The starting design was an antibody Fv directed at a bacterial nucleotidyltransferase domain protein. All structures and binding outcomes described here came from computation, and none was measured.

Target: MEFGLKRIDLEYIIKTIEKFPEIEKAIIFGSRAKGNYKPGSDIDIAIYGEKINFDIVSKLHSNLEEKGPMPYFFDVVDVTHINHKELKEHIERVGKIIYSRIG

Starting design: VH: EVQLVQSGAEVKKPGASVKVSCKASGYTFADYYIHWVRQAPGQGLEWIGGIHPGYGLTFYRRKFQGRVTMTADTSTSTVYMELSSLRSEDTAVYYCARDYEPEKFGFAYWGQGTLVTVSS VL: DVQVTQSPSSLSASVGDRVTITCRSSQSDGGYIGFTTQSWYLHKPGKAPQLLIYEASNRASGVPDRFSGSGSGTDFTLTISSLQPEDFATYYCQQSGLGTSTFGQGTKVEIK

Predicted starting complex, target first:
């Protein structure tokens, strides 16, 4: 299982992200990307896009955690607009791309 | 015994739509994707898309995006594939197929095929 | 979309021959997470396709030992160690990823 997740769970996450045209790229990071996760570990998702705002982040989070069929907690980070260069570089270095709108 | 039984052959005119059914039995319907694959005369196999009834997920090959709709009826354990705006090149045998296991790719079980003929 | 190309497109062989079919996929941009899987099918006219190999190298239930799959990444091979009369058919490889799947164009194996 990639990232400790079932194929179907990853496909649900990807399909959910796809609903938001503002999101151009998404990355799983944190313990699930590193492979040192525990059974209760959050799913950490970084999203990229110039048109992303707090409403997009909130709606994506709700669609994944509240409306989705999965028993996991999610952490959704808008990397394009955060003021944290070290976090951006860390996510891009250790994260794994799961979605790209251009292909 | 896993079985996939499809609806009968169809003859359609260009511009029409066709809806093919695939009734599943012998396993937990909600746990597996059902895929649709077609073969036009003299051509190879072509994946159209798939539907997961339990998650309500659908995926379509880009070429068919906007013309195909897949739905599932859990009360009858039946999936449907509807293809609209038919053209002569859509003439093919259409198959439904199920993955080997929920987390393993590979279409282990196939319906008998449904011939769809599009002619003017 | 991933493109999948088989080689050769057709071949002629005799019973007992060793047959090798190759499958190469394009890897488009970084829109995929490196999770892909590969399968092989046998198809005869008038019948549904039959799964031979899943996950690149695992034989499906009831598939004889003479069929083997190998490879990784973008390059995969199906080998039939000693061709039998029932093996004259068209063979397809399939590359699948998350929410996507593509068949090769097929390889027709004909009797010499």

Heavy- and light-chain residues are marked HC and LC, and unmarked residues belong to the target. Numbering is sequential along each chain.

The antibody sat mainly on a target helix. HC Tyr33, His52, Tyr55, Leu57 and Phe59 together covered Ile8, Glu11, Tyr12 and Lys15, while CDR-H3 gathered around Arg7, which formed a salt bridge with HC Asp99. CDR-L3 met the same helix, and CDR-L1 reached a strand at Ile97.

## Round 1: HC L57W

HC Leu57, in CDR-H2, lay against Ile8, Glu11, Tyr12 and Lys15. Replacement with tryptophan was expected to make little difference. The larger ring covered the same residues, while LC Gly99 lost its hydrogen bond to Glu11. Leucine stayed.

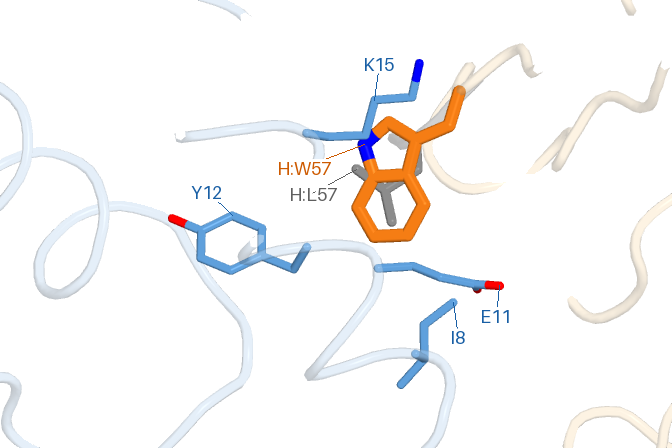
HC L57W is shown with the old side chain gray, the new one orange, and target Ile8, Glu11, Tyr12 and Lys15 blue. Throughout, dashed lines are the polar contacts of just the one model drawn; only those that persist from model to model count as bonds in the text.

## Round 2: LC G31M

Methionine replaced LC Gly31, a CDR-L1 residue that grazed Ile98, Tyr99 and Ser100. The predicted effect was neutral. Methionine rested on Ile98, apparently without net benefit.

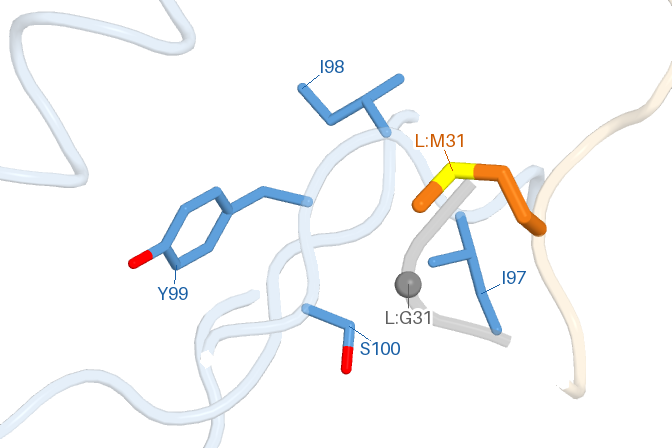
LC G31M is shown near Ile97 to Ser100, with the old binder overlaid on the new pose.

## Round 3: LC I33V

LC Ile33, the CDR-L1 contact with Ile97, was shortened to valine. This was expected to help, and the variant became the template, the base for subsequent replacements. Valine touched both Ile97 and Ile98, LC Gly31 gained a backbone hydrogen bond with Ser100, LC Tyr32 met Ile14, and HC Arg62 reached Ile102. Its shape may have let the loop settle along the strand.

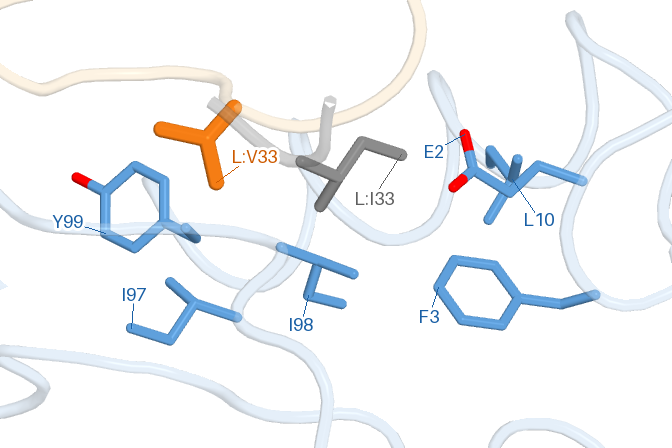
LC I33V is shown with Ile97, Ile98 and Tyr99.

## Round 4: LC G99K

In CDR-L3, LC Gly99 hydrogen-bonded to Glu11 through its backbone. Lysine here was expected to hurt badly. It only brushed Glu18, the pose shifted, and both that bond and the HC Asp99 salt bridge to Arg7 disappeared. The site probably lacked room for a long side chain.

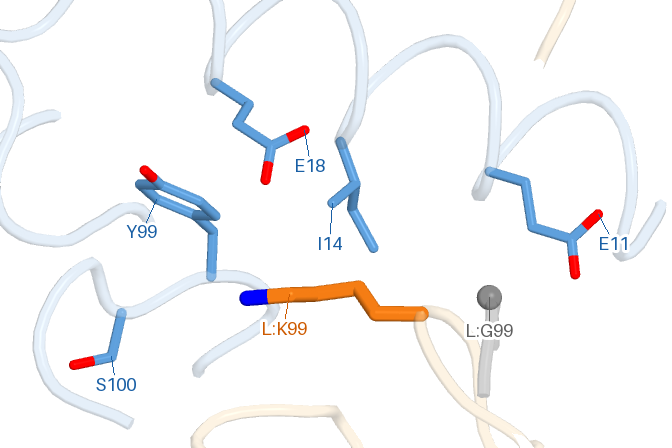
LC G99K is shown with Glu11, Ile14 and Glu18.

## Round 5: LC F35P

LC Phe35, which leaned on Glu2 in a target loop, became proline. The replacement was expected to help and entered the template. Proline kept the Glu2 contact, while HC Tyr33 left Arg7. These contacts did not explain the gain, though proline may have stiffened CDR-L1.

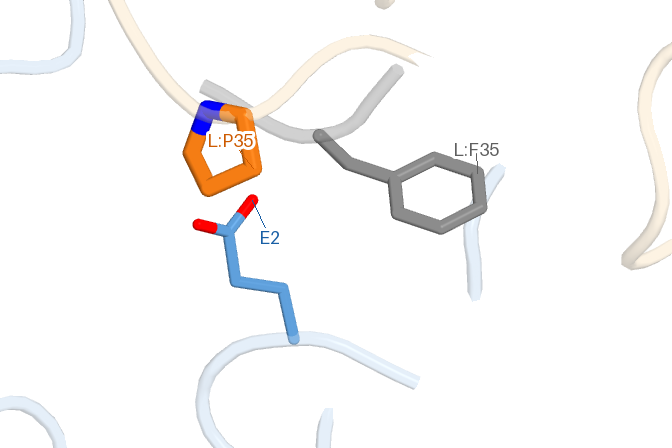
LC F35P is shown beside Glu2.

## Round 6: HC F105E

HC Phe105, lying against Arg7 from CDR-H3, was exchanged for glutamate. No appreciable change was expected. Glutamate formed a salt bridge with Arg7 but also approached Glu11, so attraction and repulsion may have cancelled.

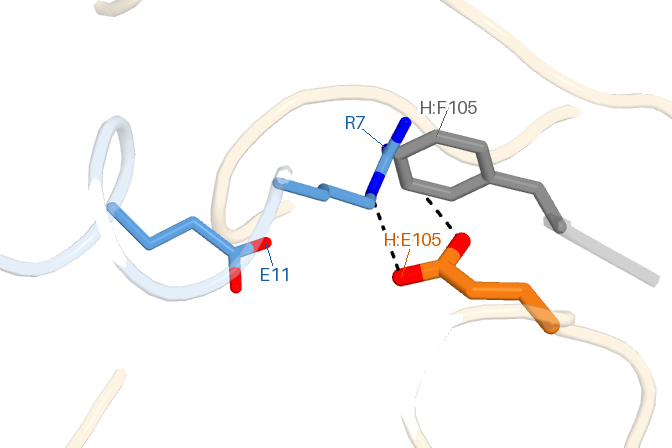
HC F105E is shown with Arg7 and Glu11.

## Round 7: HC F59Y

HC Phe59 of CDR-H2 covered Glu11 and Lys15. Adding a hydroxyl to make tyrosine was expected to hurt. Tyrosine kept both contacts and hydrogen-bonded to the Glu11 backbone, which perhaps failed to repay the cost of stripping water from the hydroxyl.

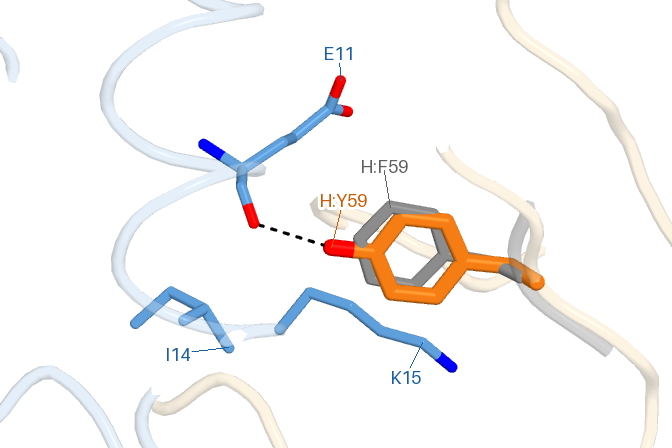
HC F59Y is shown with Glu11, Ile14 and Lys15.

## Round 8: HC T58I

Neighbouring HC Thr58 held Lys15 through a backbone hydrogen bond. Isoleucine was expected neither to help nor to hurt. The bond persisted, presumably because it did not depend on the side chain.

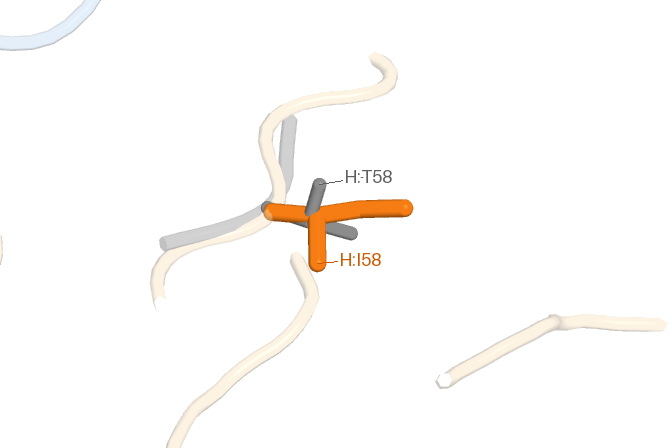
HC T58I is shown with no target residue close enough to draw.

## Round 9: LC G31V

Valine replaced LC Gly31, whose backbone now paired with that of Ser100. The change was expected to hurt. Valine contacted Ile97 and Ile98, but the pairing vanished, LC Tyr32 left Ile14, and LC Val33 left Ile97. Branching near the backbone may have disturbed a loop arrangement that was absent when methionine was tolerated.

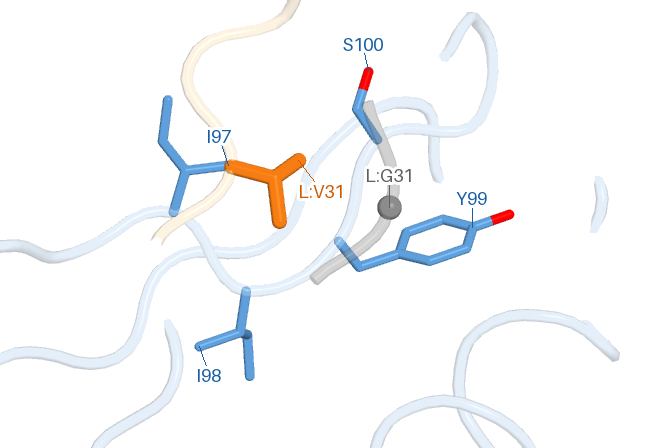
LC G31V is shown near Ile97 to Ser100, with the old binder overlaid on the new pose.

## Round 10: HC E103K and LC D29V

HC Glu103 of CDR-H3 lay against Lys6 and Arg7 and hydrogen-bonded to the Arg7 backbone, while LC Asp29 skimmed Ile102. Together, lysine and valine at these respective positions were expected to hurt severely. Lysine scarcely reached Arg7, and valine remained marginal. Placing a positive charge beside two basic residues was a plausible cause, although neither replacement was tested alone.

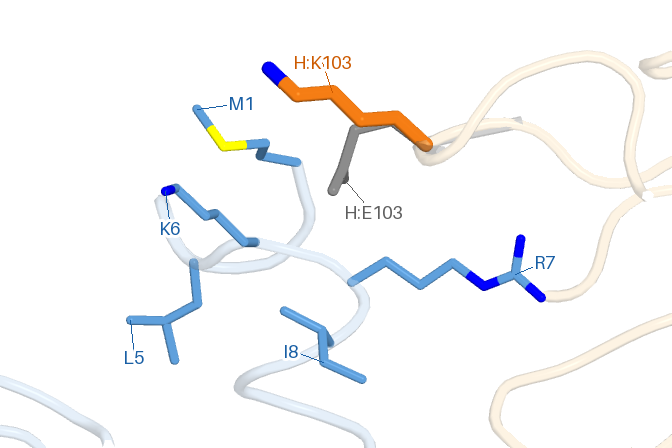
HC E103K is shown with Lys6, Arg7 and Ile8.

## Round 11: HC E101Q and HC F105P

Glutamine replaced HC Glu101, which had no stable target contact, and proline replaced HC Phe105 against Arg7. Expected to help, the pair joined the template. Glutamine made no lasting contact either, and proline still touched Arg7. Altered charge or rigidity in CDR-H3 may have contributed, but their effects could not be separated.

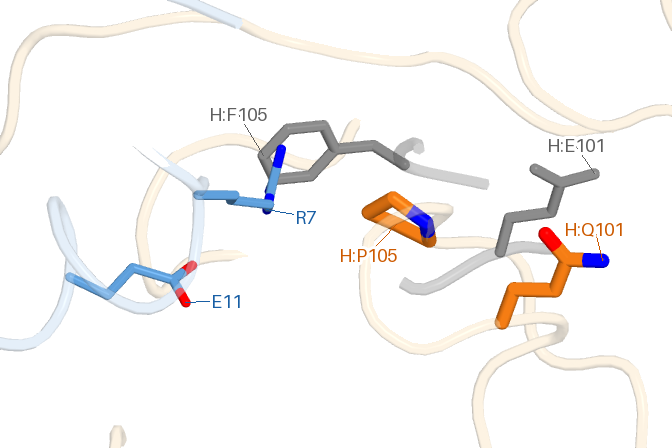
HC E101Q and F105P are shown with Arg7 and Glu11.

## Round 12: LC Y32N

LC Tyr32 in CDR-L1 contacted Ile14, Glu18 and Tyr99, with a hydrogen bond to Glu18. Asparagine in its place was expected to hurt. It made only glancing contacts and was probably too short to bridge helix and strand.

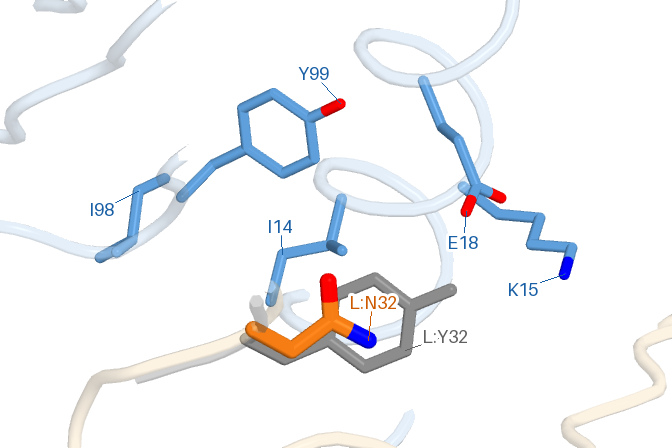
LC Y32N is shown with Ile14, Glu18 and Tyr99.

## Round 13: HC H52F and LC V33G

HC His52, touching Ile8 from CDR-H2, became phenylalanine. LC Val33, which rested on Ile97 and Ile98 and paired with the Ile98 backbone, became glycine. The combination was expected to hurt greatly. Phenylalanine retained Ile8, but glycine nearly lost the strand and the loop's backbone bonds rearranged. This suggested a disturbed CDR-L1, without excluding a heavy-chain contribution.

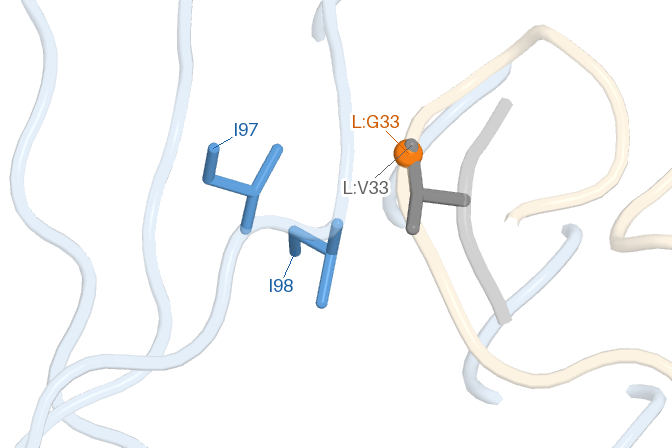
LC V33G is shown with Ile97 and Ile98.

## Round 14: HC F59K and LC L98Y

Lysine replaced HC Phe59 over Glu11 and Lys15, and tyrosine replaced LC Leu98, the CDR-L3 contact with Leu10, Glu11 and Ile14. These were jointly expected to hurt badly. Lysine formed a salt bridge with Glu11 but left Lys15, tyrosine traded Ile14 for Arg7, and LC Gly99 lost its bond to Glu11. Poorer nonpolar fit at either site may have outweighed the new charge pair.

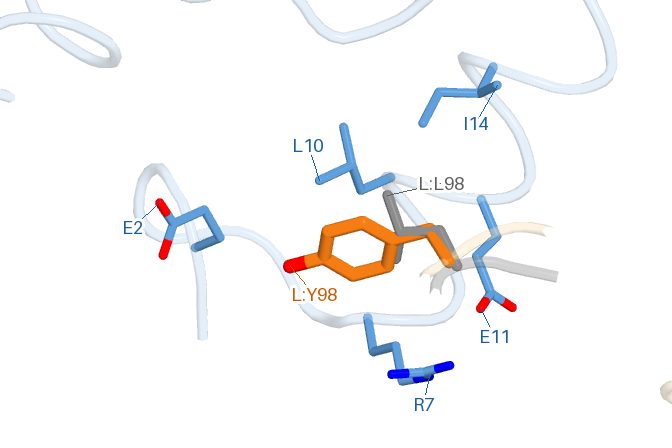
LC L98Y is shown with Arg7, Leu10, Glu11 and Ile14.

## Round 15: LC L98W

LC Leu98, still against Leu10, Glu11 and Ile14, was changed alone to tryptophan. This was expected to hurt. The ring reached Glu2, Phe3 and Ile98 but left Glu11, and HC Glu103 lost a hydrogen bond to the Ile8 backbone. Fit seemed to matter more than reach.

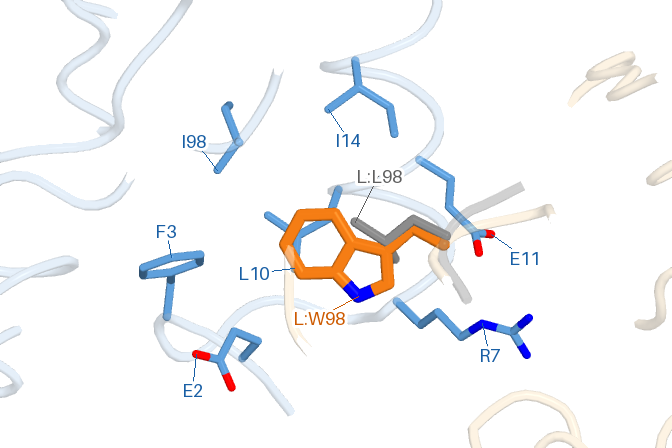
LC L98W is shown with Glu2, Phe3, Leu10, Ile14 and Ile98.

## Round 16: LC Y32E and LC G99H

Glutamate replaced LC Tyr32 beside Ile14, Glu18 and Tyr99, while histidine replaced LC Gly99, the backbone partner of Glu11. The pair was expected to hurt severely. Glutamate kept no stable contact, possibly repelled by Glu18, and histidine lost the Glu11 bond and merely grazed Ile14. Both positions had been sensitive individually, so both may have contributed.

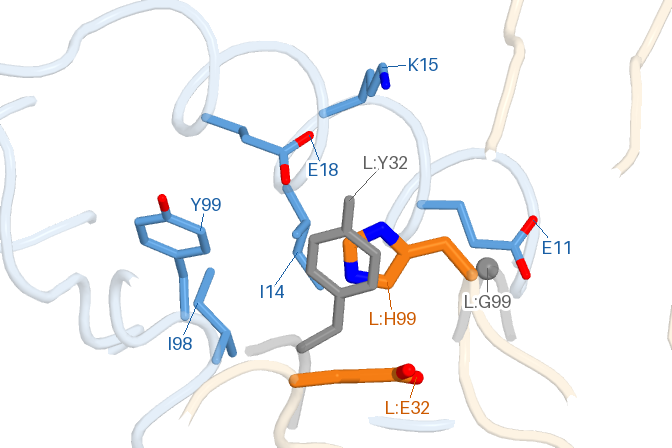
LC Y32E and G99H are shown with Glu11, Ile14, Glu18 and Tyr99.

## Round 17: LC V33L

LC Val33, seated on Ile97 and Ile98, became leucine. Predicted binding was essentially unchanged, and valine stayed. Leucine preserved both contacts and the backbone bond to Ile98. Since leucine and isoleucine are equal in size, the earlier gain here probably reflected shape or loop context more than bulk.

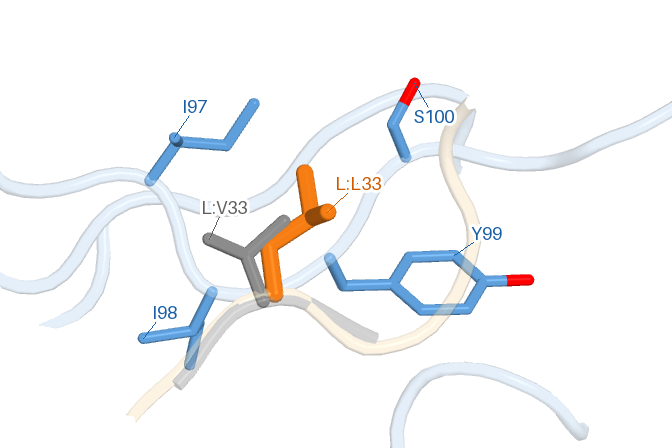
LC V33L is shown with Ile97 to Ser100.

## Final design and target preferences

The best design carried LC I33V, LC F35P, HC E101Q and HC F105P. Together they were expected to help greatly relative to the start, and the interface was predicted with confidence.

Final design: VH: EVQLVQSGAEVKKPGASVKVSCKASGYTFADYYIHWVRQAPGQGLEWIGGIHPGYGLTFYRRKFQGRVTMTADTSTSTVYMELSSLRSEDTAVYYCARDYQPEKPGFAYWGQGTLVTVSS VL: DVQVTQSPSSLSASVGDRVTITCRSSQSDGGYVGPTTQSWYLHKPGKAPQLLIYEASNRASGVPDRFSGSGSGTDFTLTISSLQPEDFATYYCQQSGLGTSTFGQGTKVEIK

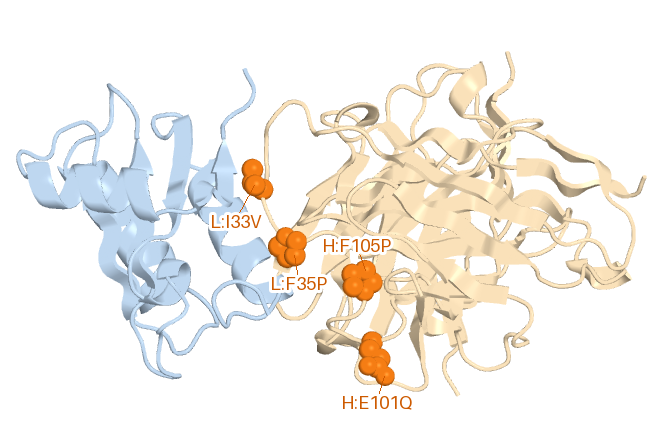
The final complex is shown with the target pale blue, the binder pale orange, and side chains differing from the start as orange spheres.

Along the helix, the predictions favored nonpolar coverage by HC Phe59 and LC Leu98, alongside HC Tyr33, His52, Tyr55 and Leu57. They also favored glycine at LC 99, bonding to Glu11, and acidic HC Glu103 beside Lys6 and Arg7.

At the strand, they favored backbone pairing through LC Gly31 and a valine or leucine at LC 33, with LC Tyr32 bridging to the helix. Proline was preferred at LC 35 and, together with HC Gln101, at HC 105.

The predictions argued against bulky residues at LC 99, large aromatics at LC 98, valine at LC 31, short polar residues at LC 32 and added polarity at HC 59. Lysine at HC 103 and glycine at LC 33 also looked unfavorable, though only in paired replacements. Extra contacts alone did not reliably improve predicted binding.